# Substitutions in a nanobody against an Omnitrophica nucleotidyltransferase domain

The target is a nucleotidyltransferase domain-containing protein from an Omnitrophica bacterium, and the sequence used may be a single domain of it. The site combines helix, strand and loop residues, including a stretch near the C-terminus.

Target sequence: MVGGIKGLKEAYLFGSYASNKMDSSSDIDLLAIGTHSVLELQRVIAKLQKDTGREFNVTNLSPKEFEAKKKDKGHFINSVFKTKIIRLV

The binder is a 126-residue nanobody (VHH) with three binding loops, CDR1, CDR2 and CDR3.

Starting design: DVQLVESGGGLVQAGGSLRVSCAASGRTSSILAMGWFRQAPGKEREFVAAILISIGLPYYADSVKGRFTISRDSAKNTVYLQMNSLKPEDTAVYYCAAVDDAEVLTPGRAADYNYWGQGTQVTVSS

Predicted structure:
Amino acid sequence: MVGGIKGLKEAYLFGSYASNKMDSSSDIDLLAIGTHSVLELQRVIAKLQKDTGREFNVTNLSPKEFEAKKKDKGHFINSVFKTKIIRLV
Amino acid sequence: DVQLVESGGGLVQAGGSLRVSCAASGRTSSILAMGWFRQAPGKEREFVAAILISIGLPYYADSVKGRFTISRDSAKNTVYLQMNSLKPEDTAVYYCAAVDDAEVLTPGRAADYNYWGQGTQVTVSS
């Protein structure tokens, strides 16, 4: 599961699923923050895509990148946290 | 609105298994997550398991991981909790909960759930 990945500090679902606006063709948006292996996360995501039949759009940030992007008020991650989210980790 | 009805509770010997069910009715198409919480006498309500309904992603408390399995039957709007290797400390009233709207949803946080069932008693004898 996503919560069992070493080095993954925070993970959120956002976008149409988190805002309860998902239709049958909607992708699932995931923000992953940590020192985790991107390849290990992608293997978990591949299983989820197979099981759900939906594509996941994953944004990976290190904790340092996350803090830097929070200071950039025009960056999309600031808009993510102004919307409804589901905290996985 | 959403109504939740639990069933399947009962008395079982330690080491045994039991399956509890939660049937949702009403405006069920908007449900984001359903989960199970439990409360033993004299204790605070605690998280057991939850599932993100449309994608089938499960979450478990550490105390039940590997022993309990949450699943769904979206055709019947029913969520199941299969409880294996039961221990006396699993004895509690098990409550079903659901949420259809939250600014931030943390699946293991009871405060984030809007709808609650009446509970079903599970008793594990030694």
């Amino acid at each position: 599961m996503v919560g069992g990945i070493k080095g993954l500090k925070e993970a959120y679902l956002f976008g149409s699923y988190a805002s309860n606006k998902m239709d049958s063709s909607s992708d699932i948006d995931l923000l992953a923050i940590g020192t985790h292996s991107v390849l290990e996360l992608q293997r978990v995501i591949a299983k989820l895509q197979k099981d759900t039949g939906r594509e996941f759009n994953v944004t990976n940030l290190s904790p340092k990148e996350f803090e830097a992007k929070k200071k950039d008020k025009g960056h999309f991650i600031n808009s993510v946290f102004k919307t409804k989210i589901i905290r996985l980790v | 609105d959403v109504q939740l009805v639990e069933s399947g509770g009962g008395l079982v010997q330690a080491g045994g298994s039991l399956r509890v069910s939660c049937a949702a009715s009403g405006r069920t198409s908007s449900i984001l997550a359903m989960g199970w919480f439990r409360q033993a006498p004299g204790k605070e309500r605690e998280f057991v398991a939850a599932i993100l309904i449309s994608i089938g992603l499960p979450y478990y408390a550490d105390s039940v991981k590997g022993r309990f399995t949450i699943s769904r039957d979206s055709a019947k709007n029913t969520v199941y909790l299969q409880m294996n290797s039961l221990k006396p400390e699993d004895t509690a009233v098990y409550y079903c909960a659901a949420v259809d709207d939250a600014e931030v949803l943390t699946p293991g946080r009871a405060a984030d759930y809007n709808y609650w069932g009446q509970g079903t008693q599970v008793t594990v004898s030694s």

Residues are numbered sequentially along each chain, without an antibody numbering scheme. All structures and binding effects here, however plausible, are computed rather than measured. Each trial makes substitutions in the parent sequence, meaning the best design so far, and is judged against it.

## Trial 1: D101E/V104E

In the binder's CDR3, D101 forms a salt bridge with target K84, and V104 packs against target I85. The predicted binding outlook for D101E/V104E is negative.

No reliable pose emerges, and the parent sequence stays. Glutamate at 101 keeps the charge but lengthens the reach, while at 104 it puts a charge beside a hydrophobic side chain. Either could be responsible.

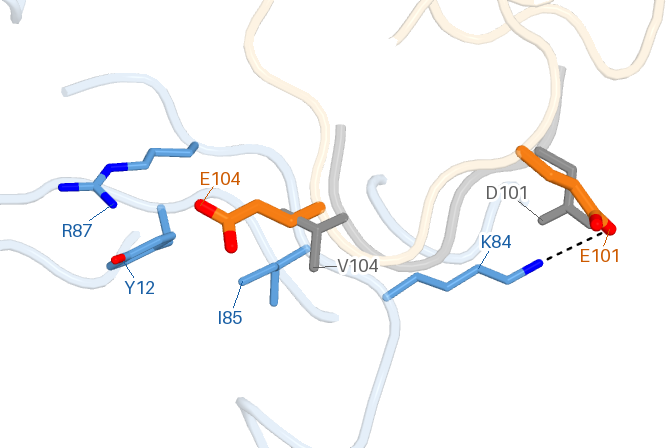
V104E and D101E near target K84, I85 and R87, with old side chains gray, new ones orange and target residues blue. Each close-up shows one of several predicted models, with close polar atoms joined by dashes; some don't hold up in repeat predictions, and the text doesn't count them.

## Trial 2: L32F/L105V

Binder L32, in CDR1, makes a backbone hydrogen bond to target Y17 and packs on target N20. In CDR3, L105 pairs its backbone with target I85 and R87 and rests against target I86. If the binder takes on L32F/L105V, its engagement with the target will likely be severely impaired.

The complex cannot be modelled with confidence, so both substitutions are dropped. Phenylalanine may crowd position 32, or the shorter valine may cover target I86 poorly.

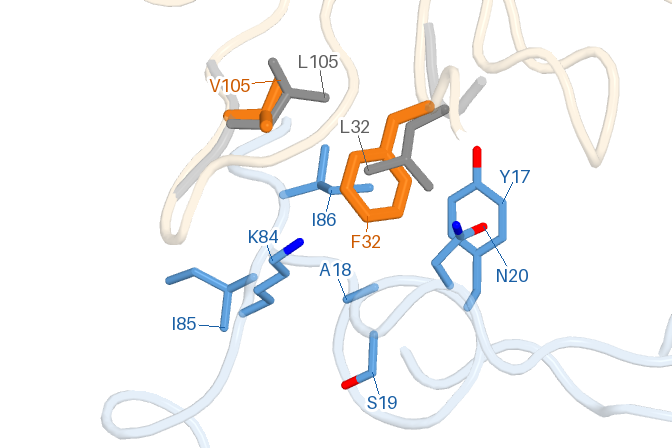
L32F and L105V with target Y17, N20, I85 and I86.

## Trial 3: L32W/I53V

Binder L32 contacts target Y17 and N20, whereas I53, in CDR2, only grazes that tyrosine. Predicted affinity for the L32W/I53V variant goes down.

Again there is no dependable pose, and the parent sequence stands. Both aromatic replacements at 32 accompany a setback, suggesting limited room, although neither is tested alone.

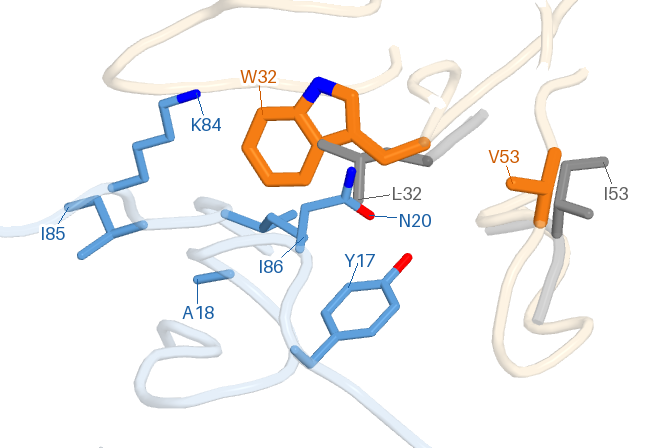
L32W and I53V with target Y17, A18 and N20.

## Trial 4: V104W/T106W

Binder V104 lies against target I85, and T106 brushes target R87. For V104W/T106W, the predicted binding outlook is strongly negative.

The variant has no convincing placement and is discarded. The tryptophans flank binder residue 105, whose backbone pairs with the target, and their bulk may obstruct that close approach.

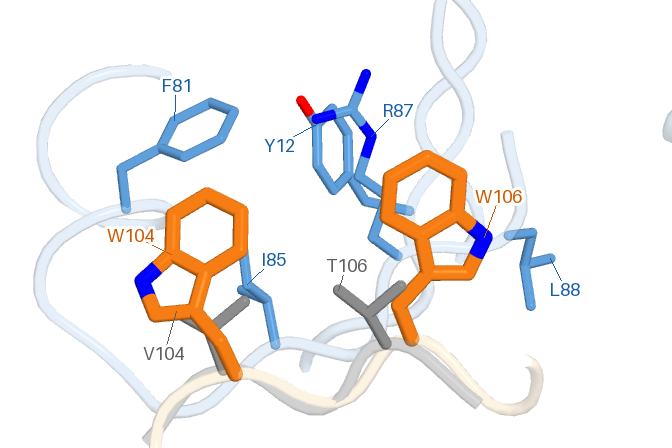
V104W and T106W with target Y12, F81, I85 and R87.

## Trial 5: S30H/Y59F

Binder S30, in CDR1, makes a backbone hydrogen bond to target N20, and Y59, in CDR2, packs on target L88. With S30H/Y59F, engagement with the target will likely be enhanced.

Binder F59 keeps the L88 contact, while H30 has no persistent partner. Elsewhere in the binder, L52 shifts from target Y17 to I86, S54 gains a hydrogen bond to Y17, and L32 loses its own. Removing the tyrosine hydroxyl may suit the nonpolar surroundings of target L88, but the credit cannot be divided. Both substitutions enter the parent sequence.

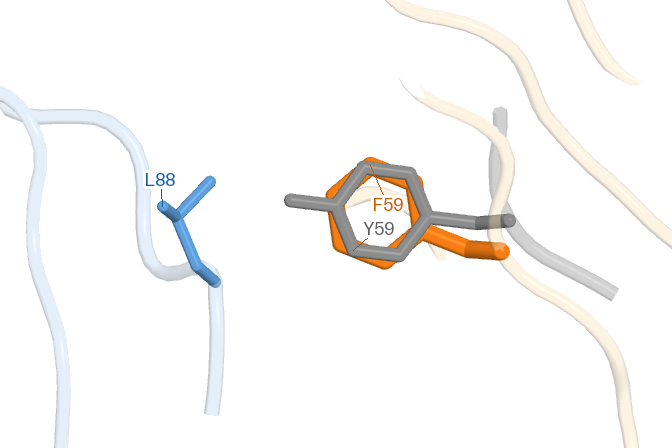
Y59F beside target L88.

## Trial 6: I53L/A102S

Binder I53 now has no stable target contact, and A102, in CDR3, lies at the fringe of target K84. Predicted affinity falls for I53L/A102S.

Binder L53 likewise finds no partner, and S102 remains at the fringe. The contacts do not explain the loss, and neither substitution is kept.

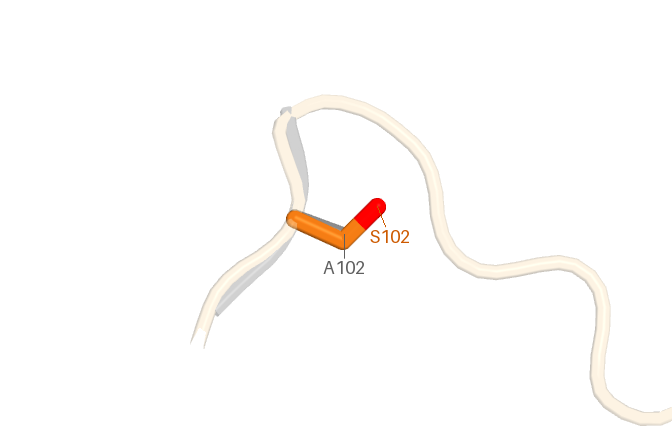
A102S, with no target residue close enough to be drawn.

## Trial 7: S54L/L105F

Binder S54 hydrogen-bonds to target Y17, while L105 pairs with the backbone of target I85 and R87 and packs on I86. The computed binding outlook for S54L/L105F is positive.

Binder L54 trades the hydrogen bond for packing on target Y17 and M22, and binder L52 regains Y17. F105 preserves the backbone pairing and the I86 contact. Both larger side chains plausibly bury more hydrophobic surface, and the pair is carried forward.

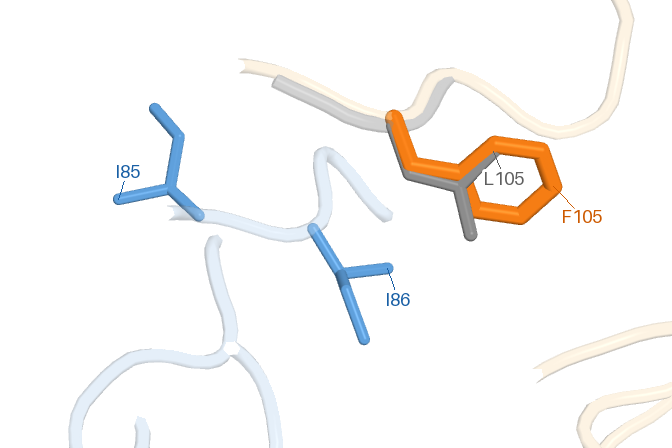
L105F with target I85 and I86.

## Trial 8: L52P/L54I

In CDR2, binder L52 packs on target Y17 and I86, and L54 on target Y17 and M22. If the binder takes on L52P/L54I, engagement is expected to be greatly weakened.

No trustworthy pose is found, so both leucines stay. Proline removes a backbone NH and restricts the chain, while isoleucine branches close to the backbone. Either might distort the loop.

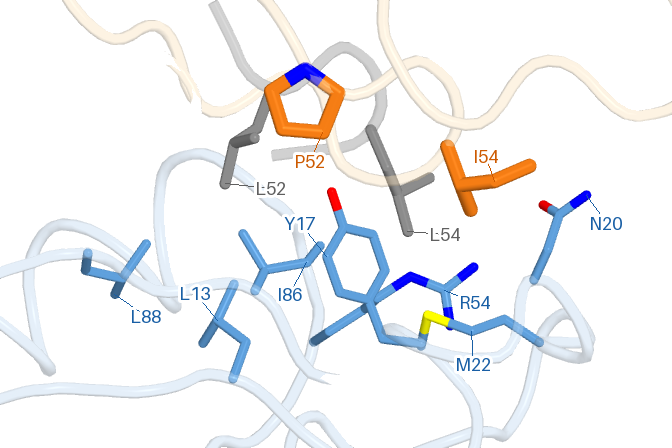
L52P and L54I with target Y17, M22 and I86.

## Trial 9: I55P/D100Q

Binder I55, in CDR2, sits against target Y17, T52 and F56. D100, in CDR3, makes a backbone hydrogen bond to target N20. Predicted affinity for I55P/D100Q drops sharply.

Binder P55 keeps Y17 and T52 but misses F56, and Q100 hardly reaches N20. Binder L32 and L57 lose their packing on target N20 and L88 respectively, although L32 and P107 pick up target I86. Shallower hydrophobic packing and the lost hydrogen bond may both matter. The parent sequence is unchanged.

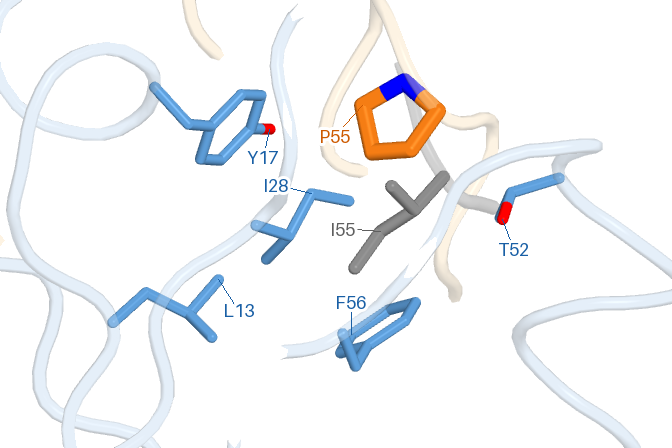
I55P with target Y17, T52 and F56.

## Trial 10: I53L/T106Q

Binder I53 lightly touches target Y17, as T106 does target R87. The predicted binding outlook for I53L/T106Q is favorable.

Binder Q106 now packs on R87, while L53 remains peripheral. Binder L57 gains target V2, and L52 loses target Y17. Glutamine, long and uncharged, can lie along an arginine without repulsion. It is the likelier contributor, since I53L also appears in the setback of trial 6, though no variant isolates it. Both join the parent sequence.

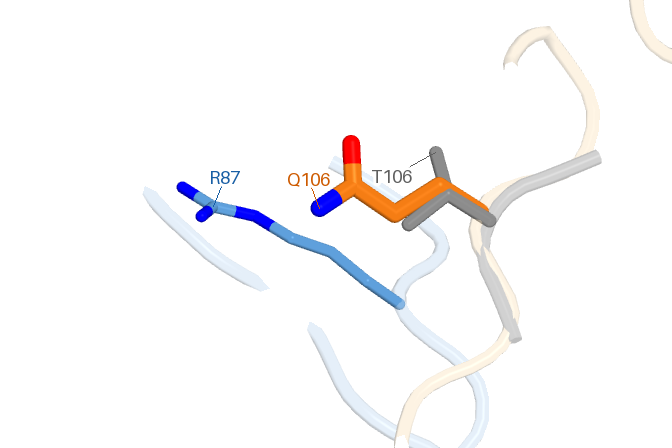
T106Q beside target R87.

## Trial 11: L57A/D101Y

Binder L57, in CDR2, packs on target V2 and L88, and D101 forms the salt bridge with target K84. With L57A/D101Y, engagement will likely be much poorer.

Binder A57 merely skims target M1, and Y101 rests on K84 without a complementary charge. Binder I55 loses target F56, and L32 moves from target N20 to I86. Losing both hydrophobic coverage and an ion pair probably explains the result, and the variant is set aside.

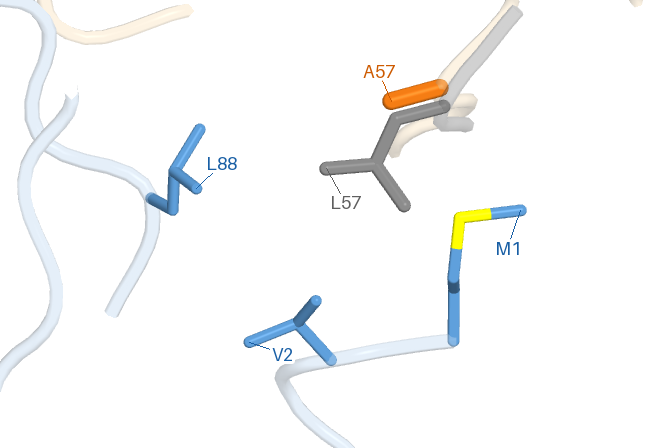
L57A with target M1, V2 and L88.

## Trial 12: A102D/P107S

In CDR3, binder A102 and P107 make only glancing contact with target K84 and R87 respectively. Predicted affinity for A102D/P107S goes down steeply.

The pose becomes uncertain, and the parent sequence is retained. Such faint contacts explain little. Proline may help hold the loop's shape, or a further acid in this already acidic loop may be unfavorable.

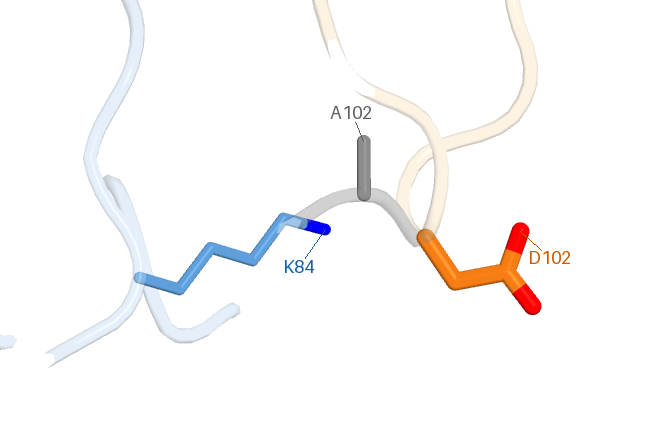
A102D near target K84.

## Trial 13: I55S/F59A

Binder I55 contacts target Y17, T52 and F56, and F59 covers target L88. The modelled binding outlook for I55S/F59A is very poor.

No confident complex results, and neither substitution is adopted. Both strip nonpolar bulk from CDR2, probably leaving the target's hydrophobic surface poorly covered.

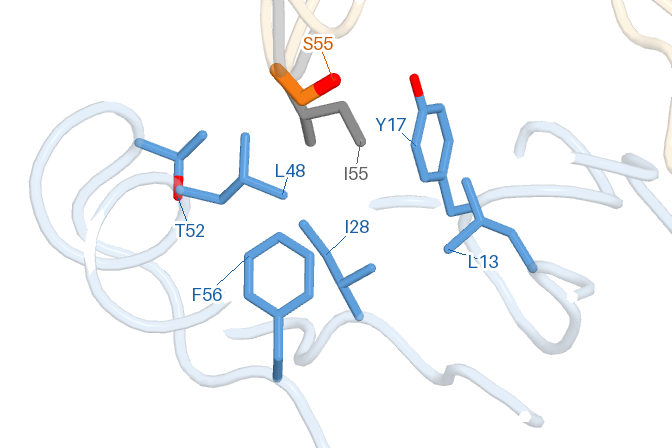
I55S, laid onto the earlier design's pose, with target Y17, I28, T52 and F56.

## Trial 14: H30Q/F59V

In the current parent sequence, binder H30 makes a backbone hydrogen bond to target N20, and F59 packs on target L88. If the binder takes on H30Q/F59V, engagement will likely suffer badly.

Binder Q30 still hydrogen-bonds to N20, but V59 leaves L88 and only brushes target M1. Binder L32, I55 and L57 lose target N20, F56 and V2 respectively, while L32, L52 and I55 gain target I86, Y17 and I28. Together with trial 13, this suggests that position 59 needs an aromatic ring's reach. The parent sequence stays.

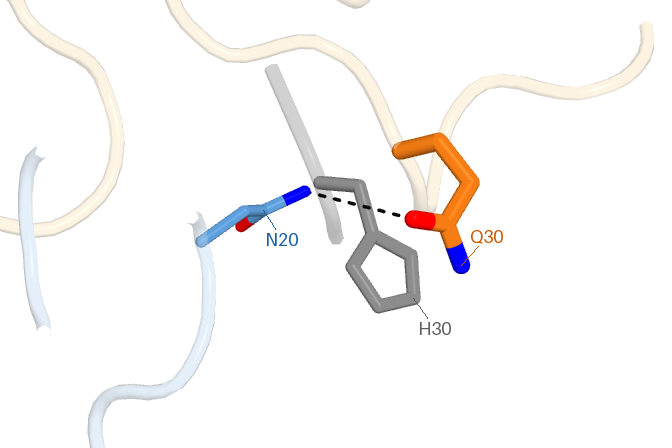
H30Q beside target N20.

## Trial 15: E103F/Q106R

In CDR3, binder E103 packs on target K84 and pairs with the backbone of target I85, while Q106 lies along target R87. Predicted affinity for E103F/Q106R falls markedly.

Binder F103 keeps its predecessor's contacts and adds target K82 and T83, but R106 brings a positive charge close to target R87. Binder L32 shifts from target N20 to I86, and I55 and L57 lose target F56 and V2. Repulsion, plus the removal of an acid near lysines, may outweigh the added packing. The variant is not kept.

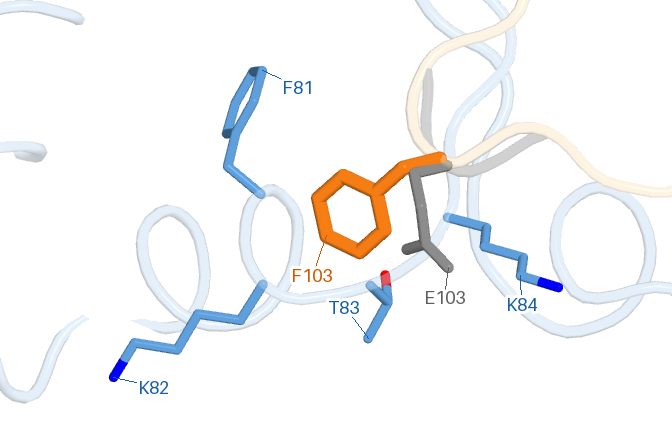
E103F with target K82, T83 and K84.

## Trial 16: L53F/D101Y

Binder L53 sits at the edge of target Y17, and D101 pairs its charge with target K84. The predicted binding outlook for L53F/D101Y is strongly unfavorable.

Binder F53 remains marginal, and Y101 replaces the salt bridge with packing. The surrounding contacts shift as in trial 14. Both variants carrying D101Y fare badly, which points to the lost ion pair without proving it. The parent sequence is unchanged.

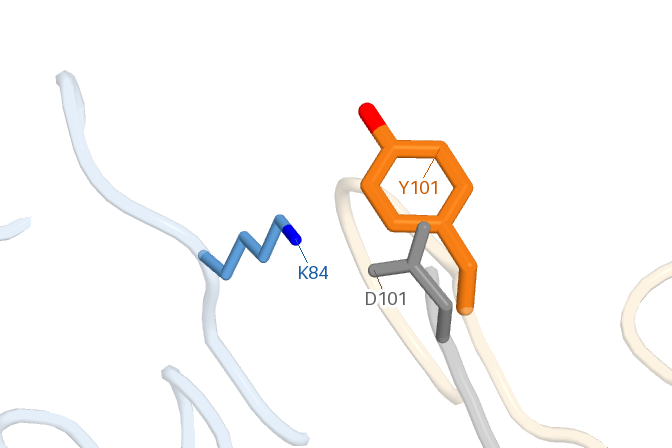
D101Y beside target K84.

## What the predictions favor

The best design comes from trial 10 and carries S30H/I53L/S54L/Y59F/L105F/T106Q. It is predicted to bind far better than the starting design, with a confidently modelled interface.

Final design: DVQLVESGGGLVQAGGSLRVSCAASGRTSHILAMGWFRQAPGKEREFVAAILLLIGLPFYADSVKGRFTISRDSAKNTVYLQMNSLKPEDTAVYYCAAVDDAEVFQPGRAADYNYWGQGTQVTVSS

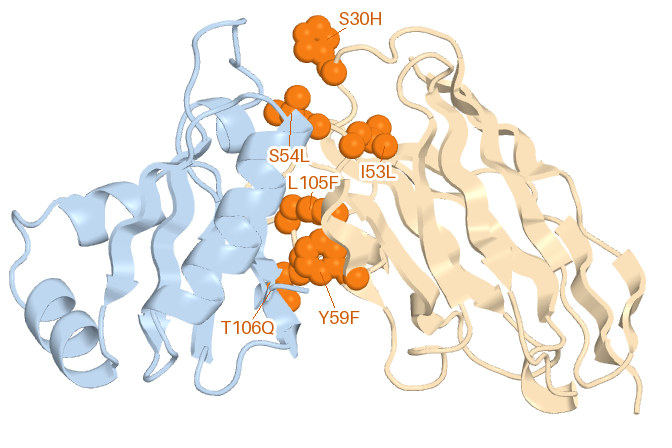
The whole final complex, with the target pale blue, the binder pale orange and side chains that differ from the start as orange spheres.

Because substitutions come in pairs, single-position preferences remain inferences. The predictions favor a hydrophobic CDR2: leucine at 52 against target I86, leucine at 54 against target Y17 and M22, isoleucine at 55 reaching target F56, and leucine at 57 with phenylalanine at 59 over target L88.

In CDR3, they favor backbone pairing of binder 103 and 105 with target I85 and R87. The preferred side chains are aspartate at 101 and glutamate at 103 near target K84, compact valine at 104 on I85, phenylalanine at 105 on I86, and neutral glutamine at 106 along R87. Target N20 is held by backbone hydrogen bonds from binder 30 and 100, with binder L32 packed alongside.

On the binder, the predictions argue against prolines at 52 and 55, small residues at 55, 57 and 59, aromatics at 32, tryptophans flanking 105, and replacing D101, A102 or P107. They also disfavor an acid facing target I85 or a positive charge beside target R87.